Scientist: The target is a ribosome-associated protein from Allisonella: MKQWTIRGEYIQLDQLLKKYDVISSGGQIGSYLAENEVTLNGTPVHEKRKKIRPGDTLRLSGEDIQILGED

The starting antibody Fv, numbered sequentially along each chain, is: VH: QVKLQQSGAEFVKAGASVKLSCKTSGYNVEDLYVHWVKQSPGQGLEWIGEIDMENGKTNYNQKFKGKATLTVDKSSSTAYMHLNSLTSEDSAVYYCTSLGDATPSWGQGTTVTVSS VL: DIELTQSPLSLPVSLGDQASISCTSSQSLLDDYSYGDLHWYLQKPGQSPKLLIYTVSNRASGVPDRFSGSGSGTDFTLKISRVEAADLGIYFCSQEDDKRVTFGGGTKLEIK

Predicted starting complex, target first:
Amino acid sequence: MKQWTIRGEYIQLDQLLKKYDVISSGGQIGSYLAENEVTLNGTPVHEKRKKIRPGDTLRLSGEDIQILGED
Amino acid sequence: QVKLQQSGAEFVKAGASVKLSCKTSGYNVEDLYVHWVKQSPGQGLEWIGEIDMENGKTNYNQKFKGKATLTVDKSSSTAYMHLNSLTSEDSAVYYCTSLGDATPSWGQGTTVTVSS
Amino acid sequence: DIELTQSPLSLPVSLGDQASISCTSSQSLLDDYSYGDLHWYLQKPGQSPKLLIYTVSNRASGVPDRFSGSGSGTDFTLKISRVEAADLGIYFCSQEDDKRVTFGGGTKLEIK
């Protein structure tokens, strides 16, 4: 399972996808969510700024990603 | 799935202040951003700002800085908007809404009428 | 700052007509990758706005397929293939990014 790290208590979905080059700017998040299935801990995500926390499992287009804290 | 219930109509004198409320309920409301939108009679929509329901962080339209103050009471899941130094130009319907997704919810609107 | 200009301001139609509403952005939404946040709302008399089209061309849940959105760059269009009484009201385009939200001035769809 792929692992991504975040700093702090959470990161917003648009910031996370920009951080890992899934989108090149935050403005692309709307198009991305319209065209791609995204789930967080098994639940579909529609919010551009959904809070993603350490311990979450994010699924992007069929690939699961474990979210970890940078301690 | 998110529901937004706004407070009732306000009739106030110029120079006064008013505090409007927007009660949120439903799935994961603590992760919600609540936006406020102004609609003047016969006019378009103006974005006032937004507030993070979890931590109270705000982002304002520059036009409304100094006029509007957004706050949240986490224990009641209620967002508030305080409008100060009211003039007739502040007479409008004010909406709270969960903009920024494919299924935004809108409150029913609160009418503010400012008399001289 | 992005400004959205709608045309026409008033659009009188007969029931069953095709209607077309324009929204023009002061800046290209493609170059900023913000075009994914261009939306259309309908506000019926006495009601809150309701989402019709999100991300330029995607119909919101429950919106009939006679509504369609298109466009790119600075020019965006909402079309209604066969106007029904339930479609009357004011249509707004919006641009919603991580910094701010902008609305068009509105287009009133009404019976001539």

All the complexes are modelled, so structures and binding outcomes alike are predictions rather than measurements.

Is binding preserved, improved or reduced following VL Gly36→Ala + VL Glu96→Ile?

Colleague: Predicted to be reduced, so the parent sequence stays. VL Gly36 in CDR-L1 has no steady contact, and VL Glu96 in CDR-L3 only grazes the target's Lys48. The variant has no reliable pose, and such faint contacts explain little.

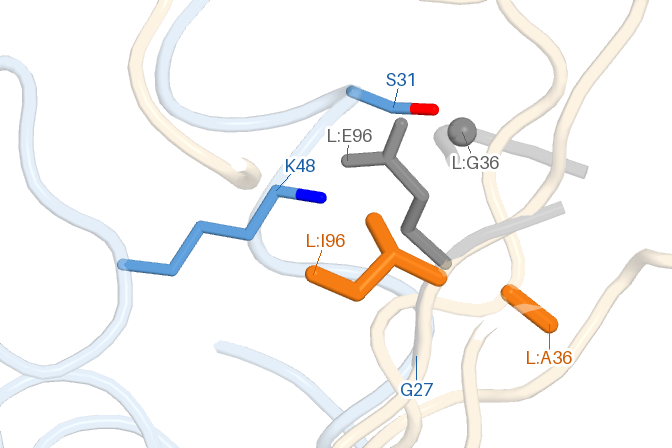
VL Gly36→Ala + VL Glu96→Ile overlaid on the parent pose near Gly27, Ser31 and Lys48, with old side chains gray, new ones orange and target residues blue. These views use one predicted model apiece and draw its polar contacts as dashes; the text goes by what most predictions agree on, which may be fewer bonds.

Scientist: What do you predict for complex formation with VH Asp31→Gly + VH Tyr33→His + VH Asp52→Gly?

Colleague: It is predicted to be disfavoured, so we keep the parent. In CDR-H1, VH Asp31 forms salt bridges with the target's Lys50 and Arg53, while VH Tyr33 hydrogen-bonds to Gln12 and rests against Arg49. VH Asp52 in CDR-H2 pairs with Lys51. Glycines cannot replace those charges, which may be why no dependable pose emerges.

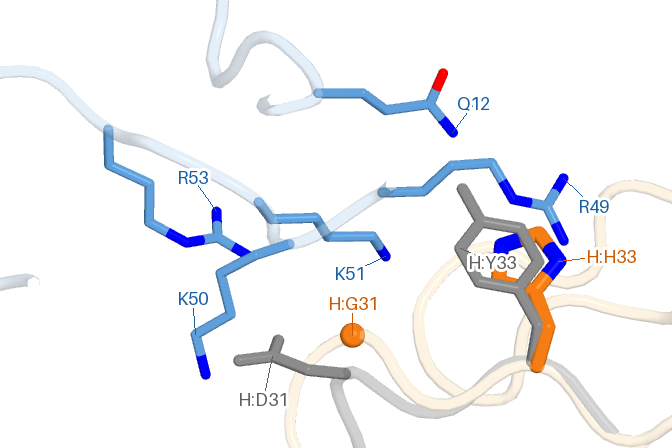
VH Tyr33→His + VH Asp31→Gly overlaid on the parent pose near Gln12, Arg49, Lys50 and Arg53.

Scientist: Is it correct that VH Asp52→Val + VH Glu54→His + VH Asp101→Thr outperforms the parent?

Colleague: No, it is predicted to underperform badly and is dropped. VH Asp52 and VH Glu54 both pair with the target's Lys51, the latter also with Arg53, and VH Asp101 in CDR-H3 lies against His46 and Glu47. The pose becomes uncertain, plausibly because three acids vanish beside a basic loop.

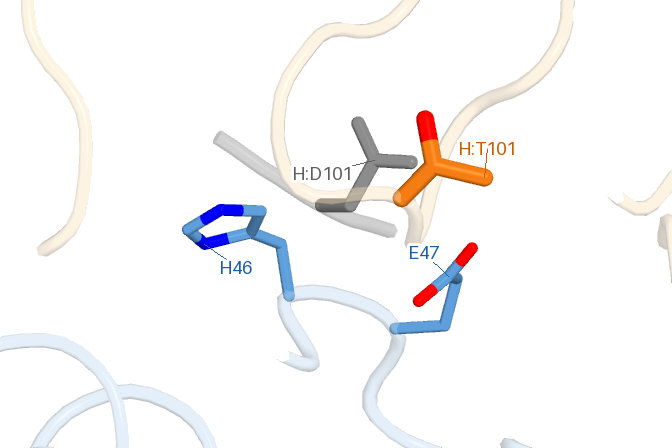
VH Asp101→Thr overlaid on the parent pose near His46 and Glu47.

Scientist: If we introduce VL Tyr33→Thr + VL Tyr54→Leu + VL Asn58→Leu, should the binder improve?

Colleague: No, expect no meaningful change; the parent stands. VL residue 33 trades packing against the target's Gln28 for a brush with Lys18. Framework residue VL 54 shifts a faint contact from Ala34 to Gly30, and VL 58 in CDR-L2 goes from grazing Ala34 to resting on Ser31. Small gains and losses may cancel.

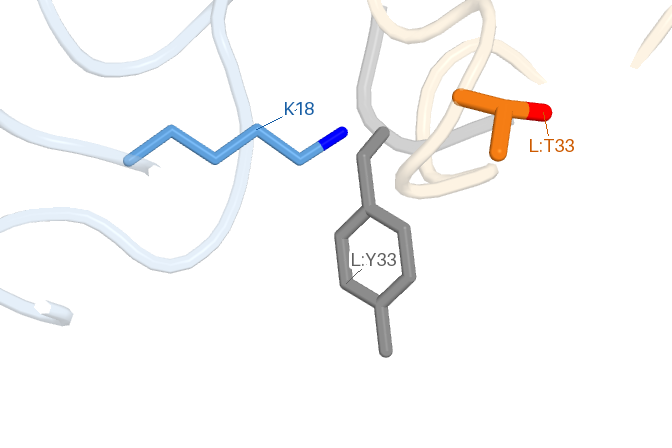
VL Tyr33→Thr near Lys18, with the old binder overlaid on the new pose.

Scientist: After VL Tyr33→Gln + VL Ser34→Asn, how well does it bind?

Colleague: Probably about as well as before, so neither is kept. VL Gln33 loses the tyrosine's contact with the target's Gln28, and VL Asn34 skims Ser25 as well as Gly27. That ring again appears dispensable.

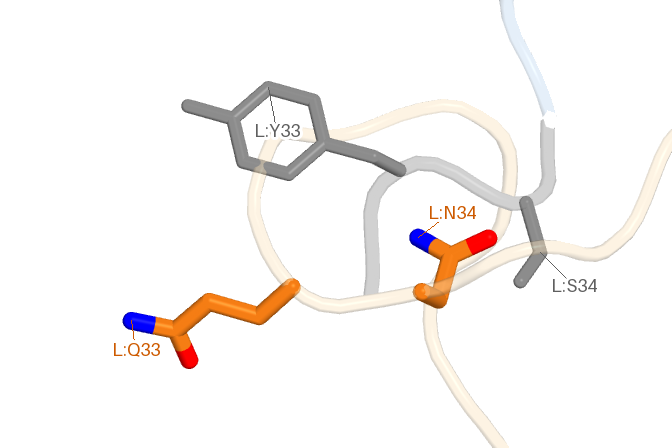
VL Tyr33→Gln + VL Ser34→Asn, with the old binder overlaid on the new pose.

Scientist: Verdict on VH Glu50→Trp + VL His39→Asp?

Colleague: Strongly detrimental in the prediction, and discarded. VH Glu50 in CDR-H2 forms a salt bridge with the target's Arg49, whereas VL His39 hardly reaches Lys48. No convincing pose remains. Replacing a paired charge with a bulky ring is the likelier cause, though the two substitutions aren't separated.

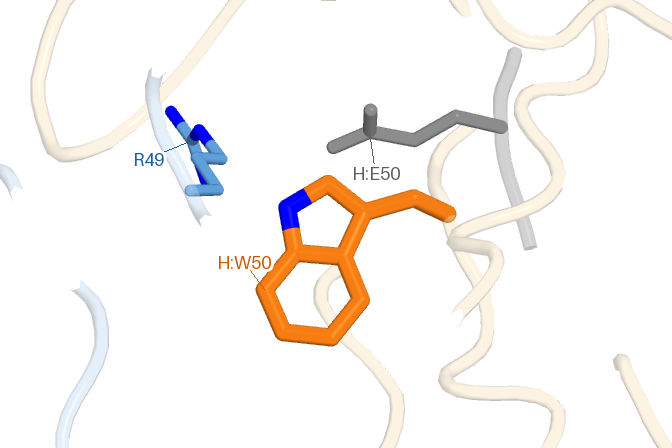
VH Glu50→Trp beside Arg49.

Scientist: Does VH Tyr33→Trp + VH Asp52→Glu + VL Thr55→Asp preserve, improve or reduce binding?

Colleague: Predicted binding is reduced, with no trustworthy pose, so the parent stays. The side chains facing the target's Arg49 and Lys51 both grow, and VL Thr55, which sits against helical Gly30 and Ser31, becomes charged. Crowding or an unpaired charge could be responsible.

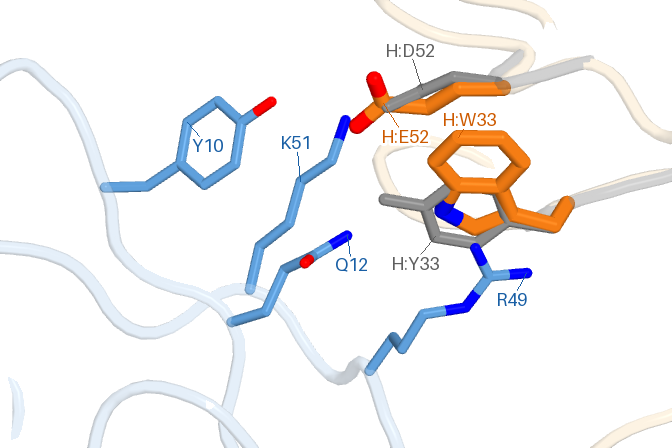
VH Tyr33→Trp + VH Asp52→Glu overlaid on the parent pose near Gln12, Arg49 and Lys51.

Scientist: How would VL Tyr54→Phe + VL Asn58→Tyr + VL Lys99→Tyr affect complex formation?

Colleague: It is predicted to be favoured, and this becomes the parent sequence. VL residues 54 and 58 previously just grazed the target's Ala34. Now VL Phe54 packs against it, and VL Tyr58 covers Ser31, Ala34 and Glu35, hydrogen-bonding to the last. Broad rings seem to suit this helix face. VL residue 99 has no steady contact either way, while the unchanged VL Tyr35 gains a hydrogen bond to Lys18 and packing against Ser25.

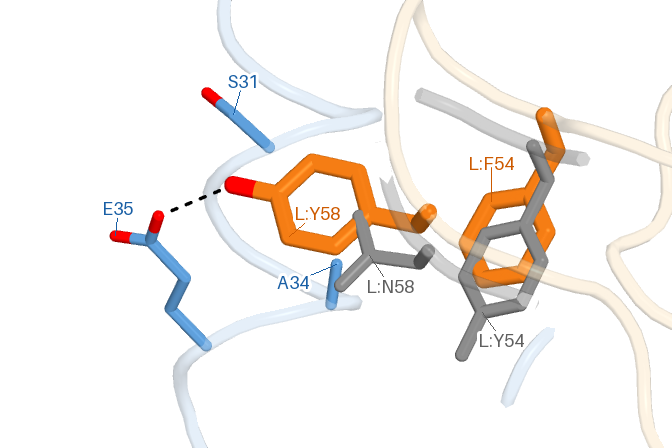
VL Asn58→Tyr + VL Tyr54→Phe beside Ser31, Ala34 and Glu35.

Scientist: Would it be correct to say VH Asp31→Tyr + VL Asp37→Gln outperforms that parent?

Colleague: No, it is predicted to fall far short and is set aside. VH Asp31 pairs with the target's Lys50, and VL Asp37 in CDR-L1 with Lys48. Neutral replacements cannot make either salt bridge, which may explain the unresolved pose.

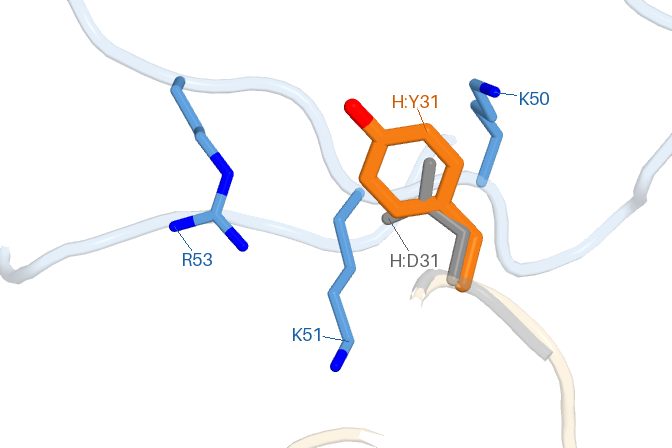
VH Asp31→Tyr overlaid on the parent pose near Lys50, Lys51 and Arg53.

Scientist: Should we expect improvement from VH Tyr33→Phe + VL Thr55→Ser?

Colleague: Yes, improvement is expected, and both carry forward. In this parent VH Tyr33 only packs against the target's Arg49, which phenylalanine does without a hydroxyl. VL Ser55 keeps Ser31 but releases Gly30. VL Asp37 settles against Gly27, while VL Tyr35 loses its contacts. These shifts don't clearly explain the gain.

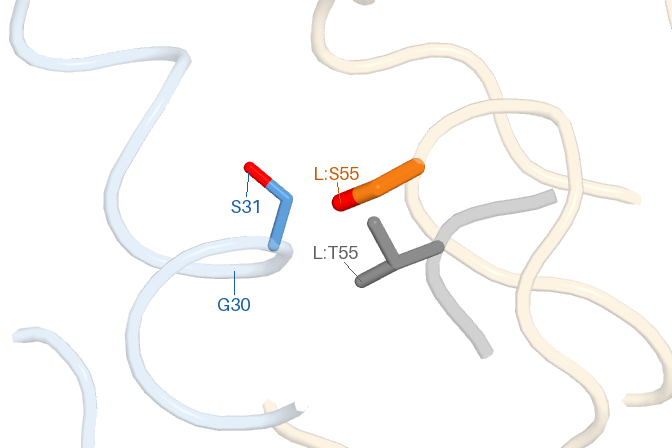
VL Thr55→Ser beside Gly30 and Ser31.

Scientist: How well does it bind after VH Asp31→Tyr + VL Asp37→Trp?

Colleague: Probably far less well, so the parent is retained. VH Asp31 holds the target's Lys50 by a salt bridge and the Lys51 backbone by a hydrogen bond, and VL Asp37 lies against Gly27. No pose is reliable; large rings may supply neither the charge nor the fit.

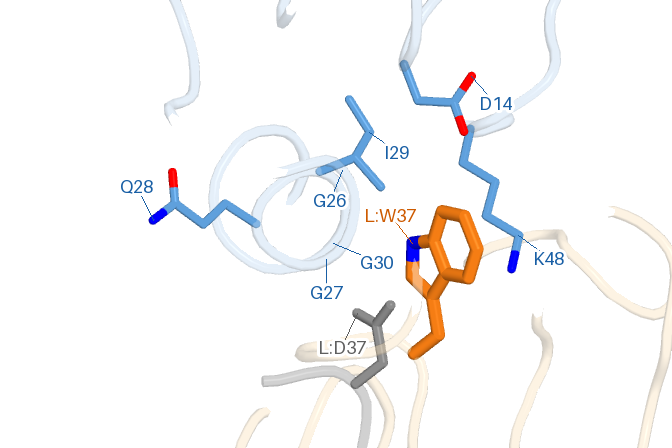
VL Asp37→Trp near Gly26, Gly27, Gln28 and Lys48.

Scientist: Your verdict on VH Gly100→Asp + VL Tyr33→Asp + VL Tyr35→Asp?

Colleague: Predicted to be beneficial, giving a new parent sequence. VH Gly100 in CDR-H3 merely brushed the target's Lys48; the aspartate packs against Arg49 and forms a salt bridge with it. VL Asp35, replacing a tyrosine without steady contacts, pairs with Lys18 and hydrogen-bonds to the backbones of Gly26 and Gly27. A small acid plausibly suits the exposed amides at this helix's start. VL Ser34 adds a backbone hydrogen bond with Ser25, while VL residue 33 stays unengaged.

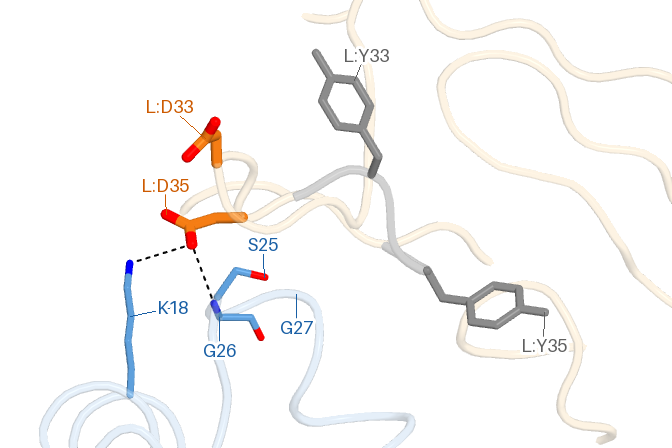
VL Tyr35→Asp + VL Tyr33→Asp near Lys18, Ser25, Gly26 and Gly27, with the old binder overlaid on the new pose.

Scientist: Is binding preserved, improved or reduced with VL Ser34→Asn + VL Ser55→Arg + VL Glu96→Asp?

Colleague: Sharply reduced in the prediction, so none is kept. VL Asn34 loses the hydrogen bond with the target's Ser25. VL Arg55 rests on Gly30, giving up serine's packing and hydrogen bond with Ser31. VL residue 96 retains a salt bridge to Lys48, but VL Asp35 loses Lys18 and Gly26, and VH Asn55 loses Tyr10. Asparagine at VL 34 was tolerated in an earlier parent, so I suspect the arginine.

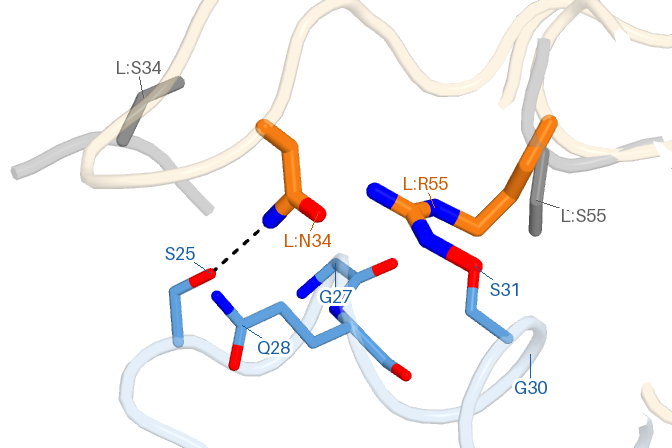
VL Ser55→Arg + VL Ser34→Asn near Ser25, Gly27, Gly30 and Ser31.

Scientist: What is the prediction for complex formation with VH Asp31→Gly + VH Phe33→His + VH Asp52→Val?

Colleague: It is predicted to be strongly disfavoured; the parent stays. The acids paired with the target's Lys50 and Lys51 disappear, and the ring against Arg49 becomes smaller and more polar. The pose is undetermined, suggesting that the added contacts elsewhere cannot compensate.

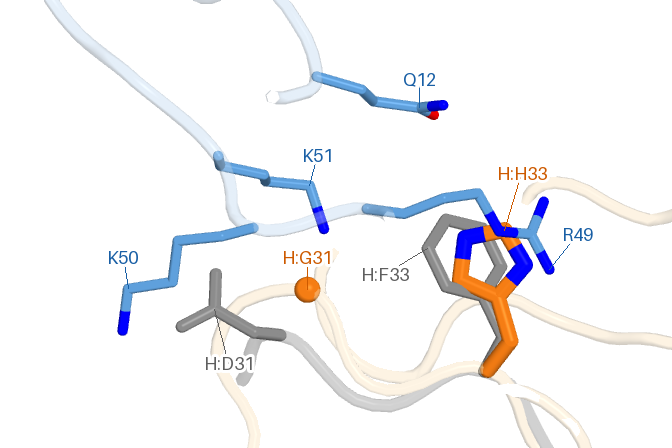
VH Asp31→Gly + VH Phe33→His overlaid on the parent pose near Arg49, Lys50 and Lys51.

Scientist: Is it correct that VH Asp101→Thr + VL Ser55→Arg outperforms the parent?

Colleague: No, it is predicted to underperform by a wide margin and is dropped. VH residue 101 makes only faint contacts either way. VL Arg55 abandons the target's Ser31 for Gly27 and Gln28. Despite some new packing elsewhere, hydrogen bonds with Tyr10 and Ser25 disappear. Both rounds with this arginine suggest that a long, positive side chain here unsettles the interface.

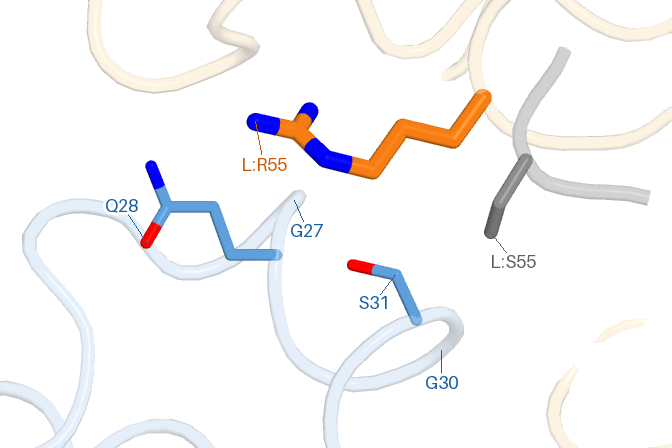
VL Ser55→Arg near Gly27, Gln28, Gly30 and Ser31.

Scientist: If we introduce VH Asp52→Trp + VL Asp32→Ile + VL Asp35→Gln, should the binder improve?

Colleague: No, expect a steep decline, leaving the parent in place. VH Asp52 pairs with the target's Lys51, VL Asp32 lies against Ser24, and VL Asp35 engages Lys18, Gly26 and Gly27. Losing two salt bridges probably contributes to the lack of a credible pose.

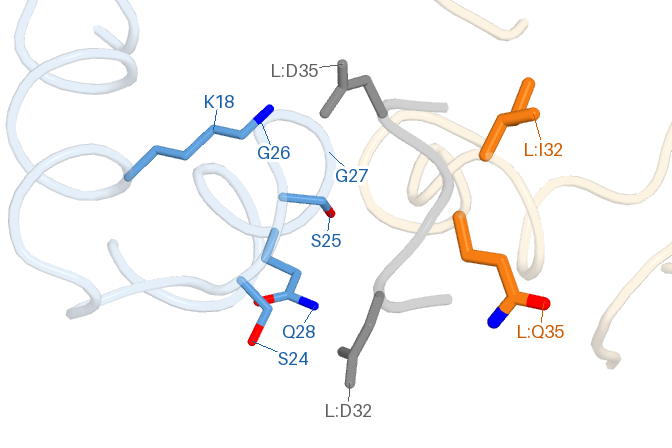
VL Asp35→Gln + VL Asp32→Ile overlaid on the parent pose near Lys18, Ser24, Gly26 and Gly27.

Scientist: Which design comes out best overall?

Colleague: The one accumulating the substitutions of rounds eight, ten and twelve. It has a confidently modelled interface and is predicted to bind far better than the start: VH: QVKLQQSGAEFVKAGASVKLSCKTSGYNVEDLFVHWVKQSPGQGLEWIGEIDMENGKTNYNQKFKGKATLTVDKSSSTAYMHLNSLTSEDSAVYYCTSLDDATPSWGQGTTVTVSS VL: DIELTQSPLSLPVSLGDQASISCTSSQSLLDDDSDGDLHWYLQKPGQSPKLLIFSVSYRASGVPDRFSGSGSGTDFTLKISRVEAADLGIYFCSQEDDYRVTFGGGTKLEIK

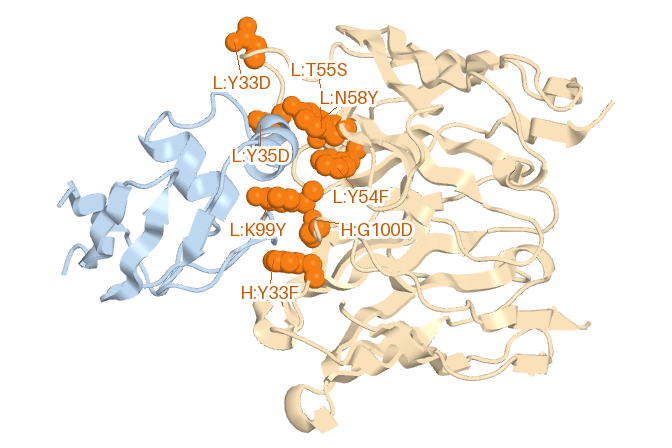
The final complex, with the target pale blue, the binder pale orange and side chains differing from the start as orange spheres.

Scientist: What does this target want from a binder?

Colleague: The predictions favor acids facing its basic loop: VL Glu96 for Lys48, VH Glu50 and VH Asp100 for Arg49, VH Asp31 for Lys50, VH Asp52 for Lys51, and VH Glu54 for Lys51 and Arg53. They also favor small side chains along the neighbouring helix, with VL Asp35 at Lys18, Gly26 and Gly27, VL Asp37 at Gly27, and VL Ser55 at Ser31.

Rings suit VH 33 against the target's Arg49, and VL 54 and VL 58 around Ala34. VL Tyr99 also reaches Gln12, Asp14 and Arg49 in the final model, while VL 33 appears permissive. Avoid neutralizing or enlarging the paired acids, or putting arginine at VL 55. Since substitutions always came in groups, each position's share remains an inference.